Nanobody substitutions against chloroplastic adenylosuccinate synthetase

Target, chloroplastic adenylosuccinate synthetase from Pentapetalae: MLDIDFGTYPFVTSSSPSAGGICTGLGIAPRVLGDLVGVVKAYTTRVGSGPFPTENLGKEGDLLRLQGQEFGTTTGRPRRCGWLDIVALKYCCQINGFSSLNLTKLDVLSDFPAIQLGVAYKTSDGTPIKSFPGDLRLLEQVKVEYEVLPGWNSDISNVRSYSELPKAARQYVERIEELVGVPIHYIGVRPGRDALIYK

Starting nanobody (VHH): QVQLQESGGGLVQPGGSLRLSCAASGRSISDYNSSWFRQAPGKEREFVAVANARNGRTFYADSVQGRFTVSRDDAKNTVYLQMNSLKPEDTAVYYCAIHSSRSSGSLELYWGQGTQVTVSA

Here is the predicted structure of the unmutated complex.
């Protein structure tokens, strides 16, 4: 059973030992000209226990799971789902040395009227957290500050060029680039290698 | 208790302007992202505009970009939507919403009751 579907390179999942596995669910594409490419979903998932600051236990998390088919392929167990955690993604890019990102499963977001990004962490009393917490107990207690962006409410699974994506979808991709500081070169809009958009 | 009260709707001719207000109580809007949605008869509720609290960034639906302006007055705990160059297709009930987050991952989302905007010749 083949469940990996990427353009030129095979998908690999990075298992980082840092911060209790906060980088779980990131993949690494093979290097091109010495560059290291991260593979990330357009939203955040986690398997197993551990801190998940942007975890959504409500209806939006349920919809992410359903639309993204976020269940274990062998066990059938539901994965934890939430909005994309920019703070964690930026940290993971820094510790892994990613020079660019491939953003996958953007189509999973197509039915949300509004979409969010987790852009900062704060303490319970509202004080900004200036550096990524290395302490798992602190990470479990952070509050996430969200930025709200418009949804696109349209099927993008057949889009094959970046300029043809809805404006709201392009805004989402470009905002991630701006916040993380790492370019996004490929965008997945459905399962399958032929469903990648080059940016 | 969180309450959002919209006002300023009404009947207006095409090309006209309206300013909607959303007065919040029970929460300070300075801690929340503030948004407007609308729902026309027989259609699903759609995003109109958002004012994000952290950095002041605003986003608009394509259908209203350049015509509508969202703003907020934290001292008055009020969110505004200035609607210019109104078209018949802008006819809808307009809803104010505020968004927050929790460590449990559940998004708090509070809605107002809505205010009717009708654009007709």
């Amino acid at each position: 059973m083949l469940d990996i579907d990427f353009g030129t390179y095979p998908f690999v999942t990075s298992s980082s030992p840092s911060a209790g596995g906060i980088c779980t669910g990131l993949g690494i594409a093979p290097r091109v000209l010495g560059d290291l490419v991260g593979v990330v979903k357009a939203y955040t998932t986690r398997v197993g226990s551990g801190p998940f600051p942007t975890e959504n236990l409500g209806k939006e998390g349920d919809l992410l799971r359903l639309q993204g088919q976020e269940f274990g392929t062998t066990t059938g167990r539901p994965r934890r789902c939430g909005w994309l955690d920019i703070v964690a993604l930026k940290y993971c890019c820094q510790i892994n040395g990613f020079s660019s990102l491939n953003l996958t499963k953007l189509d999973v977001l197509s039915d949300f009227p509004a979409i969010q990004l987790g852009v900062a962490y704060k303490t319970s009393d509202g004080t900004p957290i200036k550096s990524f917490p290395g302490d798992l107990r602190l990470l479990e207690q952070v509050k996430v500050e969200y930025e709200v962006l418009p949804g696109w409410n349209s099927d993008i699974s057949n889009v094959r060029s970046y300029s043809e994506l809805p404006k709201a979808a392009r805004q989402y991709v470009e905002r991630i680039e701006e916040l993380v500081g790492v370019p996004i070169h490929y965008i997945g809009v459905r399962p399958g290698r032929d469903a990648l958009i080059y940016k | 208790q969180v309450q959002l009260q919209e006002s300023g709707g009404g009947l207006v001719q095409p090309g006209g302007s309206l300013r909607l207000s959303c007065a919040a109580s029970g929460r300070s809007i300075s801690d929340y992202n503030s948004s407007w949605f609308r729902q026309a008869p027989g259609k699903e509720r759609e995003f109109v505009a958002v004012a994000n609290a952290r950095n002041g960034r605003t986003f608009y639906a394509d259908s209203v970009q350049g015509r509508f302006t969202v703003s907020r007055d934290d001292a008055k705990n009020t969110v505004y939507l200035q609607m210019n160059s109104l078209k018949p297709e802008d006819t809808a009930v307009y809803y104010c919403a505020i968004h927050s987050s929790r460590s449990s991952g559940s998004l708090e989302l509070y809605w107002g009751q809505g205010t009717q905007v009708t654009v007709s010749a």

The site centered on the target's Glu145–Pro150 strand, with further strand residues between Ala114 and Ala120, a loop around Glu55 and a helix carrying Lys167, Arg175 and Glu178. Numbering is sequential along each chain and follows no antibody scheme. Nothing was measured: all structures and binding effects were computational predictions. Each mutant was built on, and compared with, the best design so far, called the template.

Mutant 1. With Ser101Arg in the binder, predicted binding went down. This CDR3 serine had hydrogen-bonded to the backbone of target Val144 and rested against Tyr146. The mutant could not be placed reliably, perhaps because arginine was too long for that space.

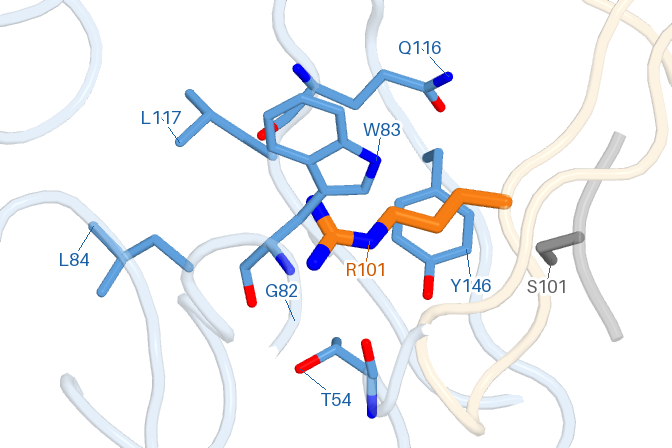
Ser101Arg overlaid on the template pose near target Gln116 and Tyr146, with the old side chain gray, the new one orange and target residues blue. Only one of the repeated predictions is pictured each time, with dashes for its possible hydrogen bonds; the description keeps to bonds found in a majority of the models.

Mutant 2. For Leu107Met, predicted binding improved. In CDR3, leucine had packed against target Gln116; methionine kept that contact and also reached Tyr146, probably helped by its flexible, unbranched chain. Binder Phe59 also gained contact with target Glu147. This became the template.

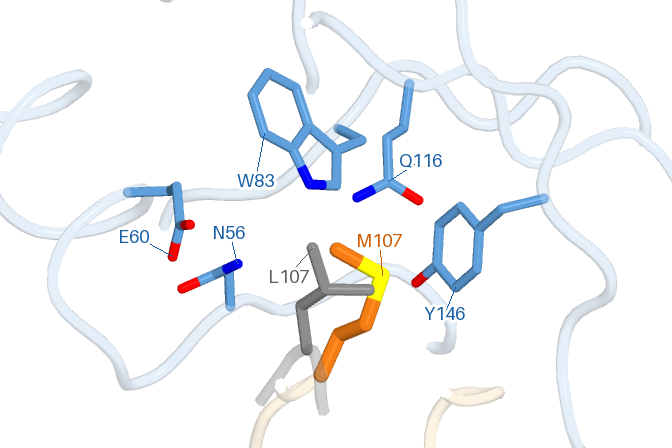
Leu107Met with target Trp83, Gln116 and Tyr146.

Mutant 3. Asn52Ser + Arg57Tyr + Arg102Lys + Ser106Tyr was predicted to be far worse, and gave no dependable structure. In CDR2, Asn52 had hydrogen-bonded to the backbone of target Val148, and Arg57 had formed a salt bridge with target Glu178. The two CDR3 residues had only grazed the target, so the CDR2 changes were likelier causes, though neither was isolated.

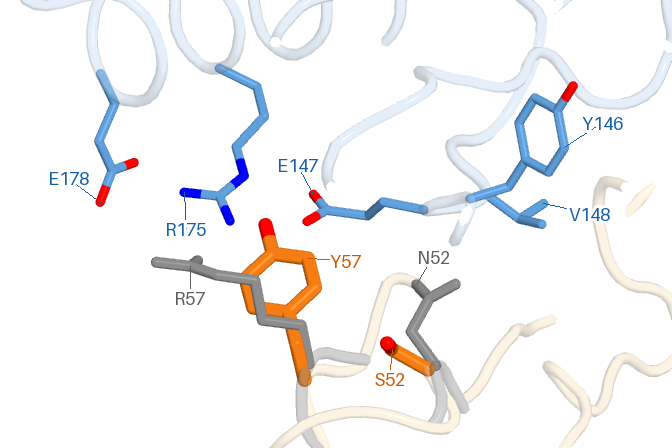
Arg57Tyr and Asn52Ser overlaid on the template pose near target Val148, Arg175 and Glu178.

Mutant 4. The computed effect of Asn33Asp + Ser106Gly was strongly detrimental. Asn33 in CDR1 had hydrogen-bonded to the backbone of target Tyr146 and packed against Val148, while Ser106 was peripheral. No trustworthy pose emerged, but aspartate lacks the amide donor that bond may have needed.

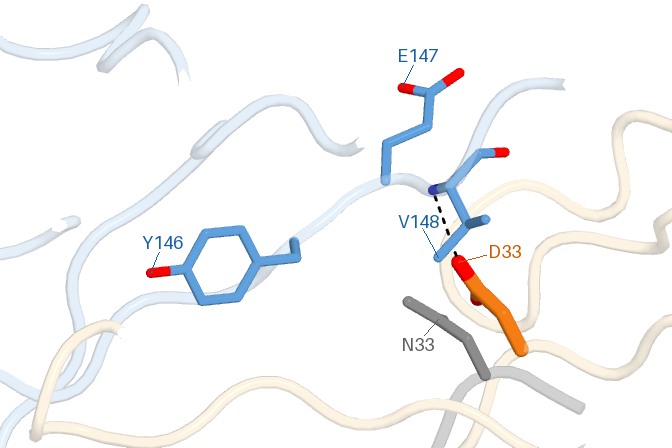
Asn33Asp with target Tyr146, Glu147 and Val148.

Mutant 5. With Gly105Phe, predicted binding fell sharply and the pose became uncertain. This CDR3 glycine had only brushed target Glu55, so lost contacts did not explain the result. A rigid aromatic ring may have suited that acidic loop poorly.

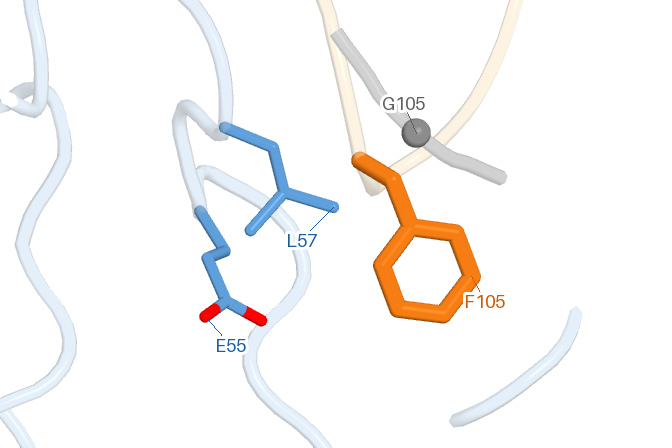
Gly105Phe with target Glu55 and Leu57.

Mutant 6. For Asn33Asp + Val50Leu + Ser101Leu + Gly105Ala, modelled binding deteriorated severely, leaving no reliable complex. Binder Asn33 and Val50 had both packed against target Val148, whereas Ser101 and Gly105 made only glancing contacts in this template. Added bulk or the loss of Asn33's amide could have been responsible.

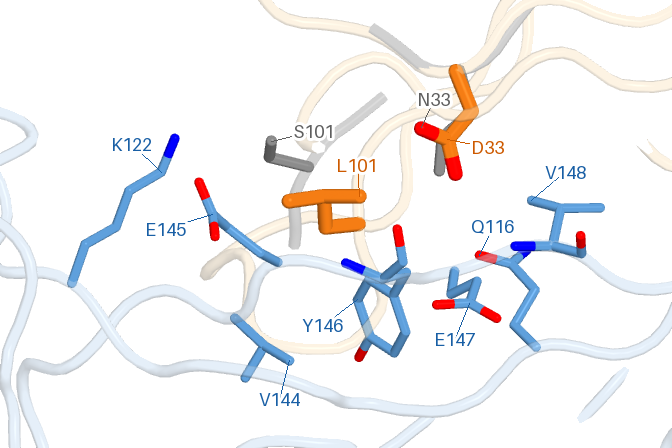
Ser101Leu and Asn33Asp overlaid on the template pose near target Val144, Tyr146 and Val148.

Mutant 7. Arg102Lys made essentially no predicted difference and was not kept. The CDR3 arginine had skimmed target Lys143 and Val144; lysine sat near the like-charged target Lys122, while binder Gly105 gained backbone hydrogen bonds to target Asn56 and Tyr146. Either basic residue seemed acceptable at this edge.

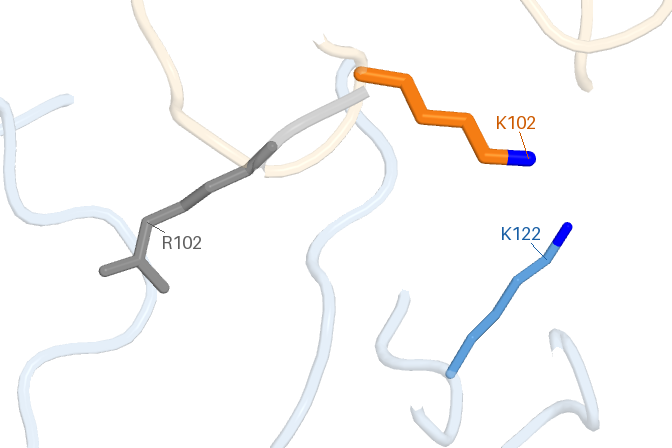
Arg102Lys near target Lys122, with the old binder overlaid on the new pose.

Mutant 8. The predicted effect of Asn52Lys + Arg54Phe was very unfavorable, and the binder could not be positioned with confidence. These CDR2 substitutions removed the asparagine bonded to target Val148's backbone and the arginine paired with target Glu145. Lysine may have been too long to replace an amide so close to the strand.

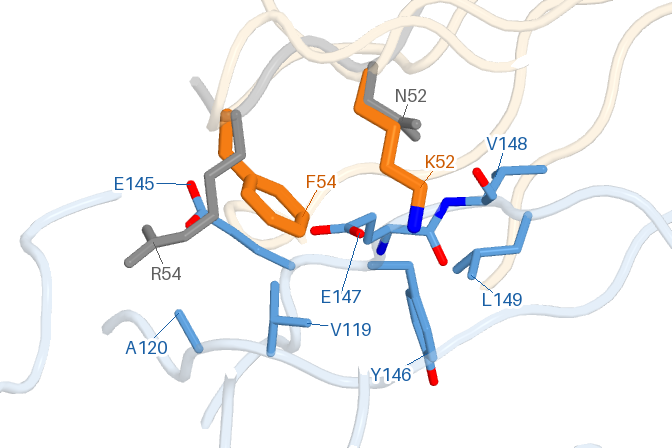
Asn52Lys and Arg54Phe overlaid on the template pose near target Glu145, Glu147 and Val148.

Mutant 9. With Arg54Phe + Gly105Arg, predicted binding went up, giving a new template. Phe54 traded the salt bridge for packing against target Val119, Ala120 and Glu145, a partly nonpolar patch suited to a ring. Arg105 packed against target Leu57 and formed a backbone-to-backbone hydrogen bond with it; its charge may have suited the acidic loop better than phenylalanine had. Neither substitution could be credited alone, but the tolerance of Phe54 pointed to Asn52Lys as the problem in mutant 8.

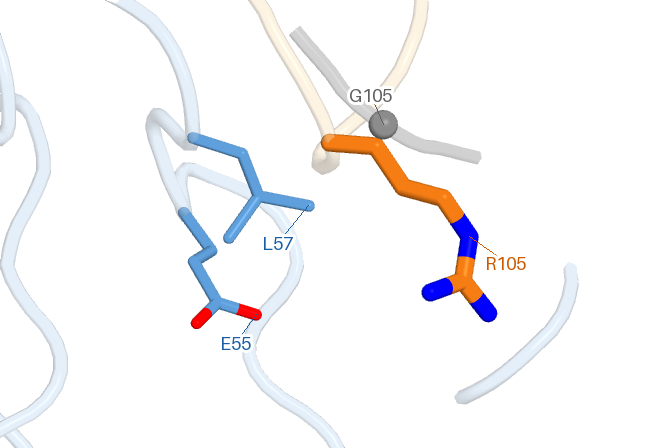
Gly105Arg with target Glu55 and Leu57.

Mutant 10. For Asn33Val + Asn52Met + Arg102Tyr + Arg105Trp, computed binding deteriorated greatly, with no credible pose. Both asparagines that had bonded to the target strand's backbone became nonpolar. Aromatic rings also replaced the peripheral Arg102 and the Arg105 that had lain against target Leu57, so the cause remained unresolved.

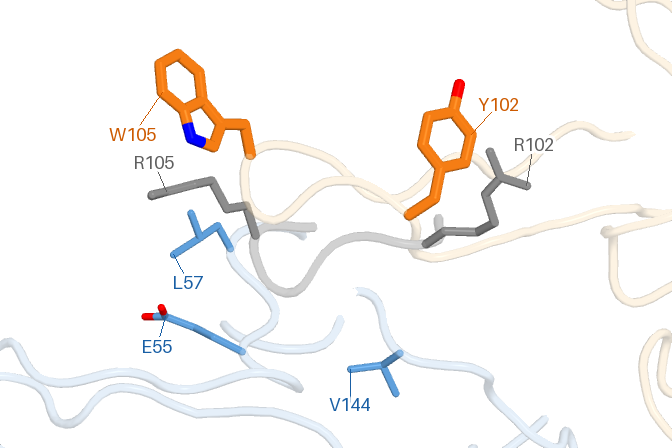
Arg105Trp and Arg102Tyr overlaid on the template pose near target Glu55, Leu57 and Val144.

Mutant 11. Asn55Ser was predicted to be better and became the template. Both residues hydrogen-bonded from CDR2 to target Glu147, so a small hydroxyl apparently sufficed. The only new contact put binder Arg105 near the like-charged target Arg80, which did not explain the gain.

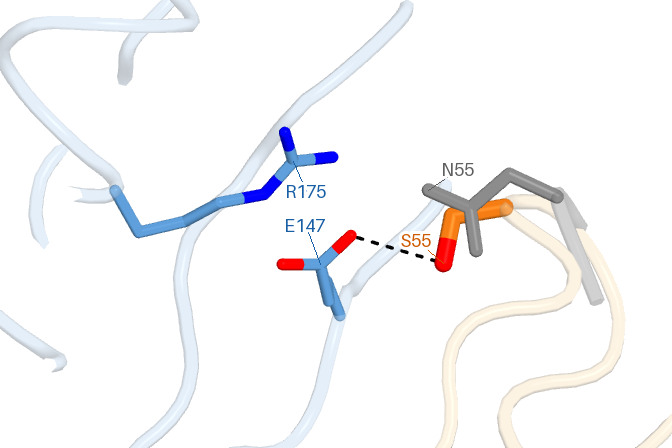
Asn55Ser with target Glu147 and Arg175.

Mutant 12. The modelled effect of Asn33Asp alone was detrimental. Aspartate still packed against target Val148 but lost the hydrogen bond to Tyr146's backbone. Since the two side chains are similar in shape, this suggested that the neutral, hydrogen-donating amide mattered, and that its loss had contributed in mutants 4 and 6.

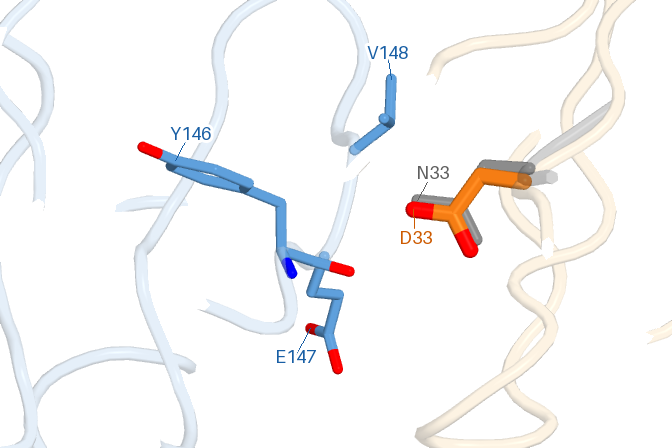
Asn33Asp with target Tyr146, Glu147 and Val148.

Mutant 13. With Ser103His, predicted binding stayed about level, and the template was retained. Neither side chain at this CDR3 position made lasting contact with the target.

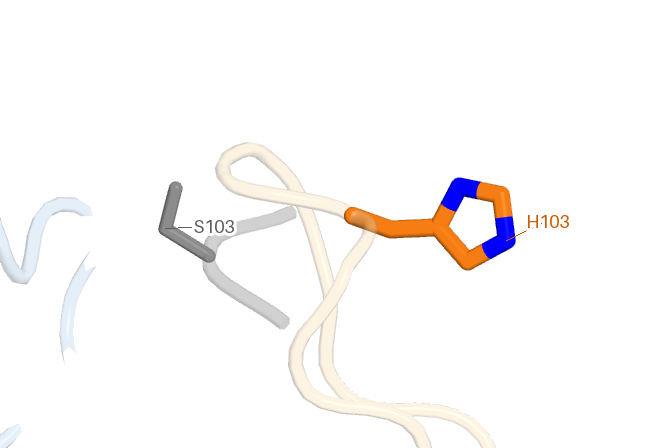
Ser103His with the old binder overlaid on the new pose and no target residue close enough to draw.

Mutant 14. For His99Ile + Ser104Gly + Ser106Gly + Leu109Tyr, all in CDR3, predicted binding improved, and this became the template. Ile99 kept histidine's contact with target Val148, a natural partner for an aliphatic chain. Gly104 formed a backbone-to-backbone hydrogen bond with target Glu55, which serine had only grazed. Gly106 and Tyr109 gained slight contacts with the target's loop and Ala114, respectively. Binder Ser101 now bonded to target Gln116 and packed against Tyr146, and binder Arg57 reached target Glu147, while Arg105 lost its Leu57 contacts and a salt bridge with target Glu55. The glycines may have let CDR3 resettle, but no substitution was isolated.

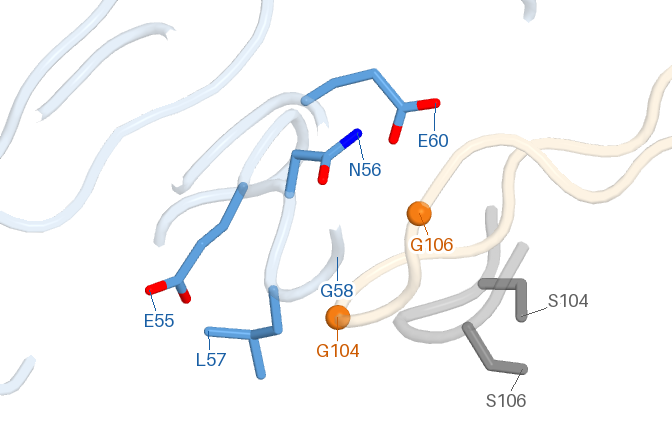
Ser104Gly and Ser106Gly near target Glu55, Asn56 and Glu60, with the old binder overlaid on the new pose.

Mutant 15. Asn33Ile + Asn52Arg + Phe54Arg + Arg57Asn was predicted to be much worse and yielded no dependable pose. It replaced both backbone-bonding asparagines, the ring against target Val119 and the arginine paired with target Glu178, probably too many anchors to lose together.

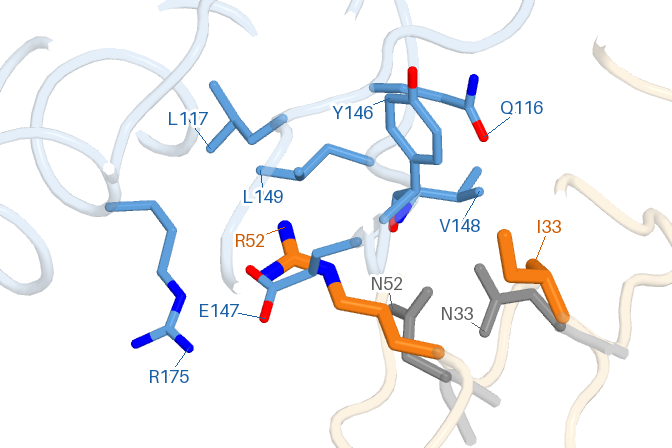
Asn52Arg and Asn33Ile overlaid on the template pose near target Tyr146, Glu147 and Val148.

The best design was mutant 14, carrying Arg54Phe + Asn55Ser + His99Ile + Ser104Gly + Gly105Arg + Ser106Gly + Leu107Met + Leu109Tyr. Its interface was confidently modelled, and it was predicted to bind far better than the start.

Final sequence: QVQLQESGGGLVQPGGSLRLSCAASGRSISDYNSSWFRQAPGKEREFVAVANAFSGRTFYADSVQGRFTVSRDDAKNTVYLQMNSLKPEDTAVYYCAIISSRSGRGMEYYWGQGTQVTVSA

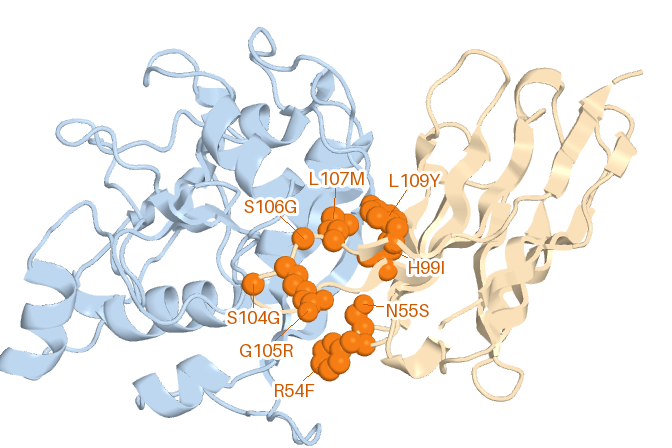
The final complex, with the target pale blue, the binder pale orange and side chains that differ from the start as orange spheres.

Overall, the predictions favored a binder that held the target strand's backbone at Tyr146 and Val148 through the amides of Asn33 and Asn52, though only position 33 was tested alone. Nonpolar binder residues surrounded these bonds: Val50 and Ile99 on target Val148, Phe47 and Phe59 on Pro150, and Phe54 on Val119 and Ala120. The favored polar contacts were binder Ser55 to target Glu147, Arg57 to Glu178 and Ser101 to Gln116. In CDR3, the predictions favored methionine at 107, finally packed against target Glu60, Trp83 and Gln116, and a glycine-rich stretch beside the Glu55 loop, while 102 and 103 tolerated the single substitutions tried. They disfavored aspartate at 33, arginine at 101, phenylalanine at 105 and every combination that replaced Asn52.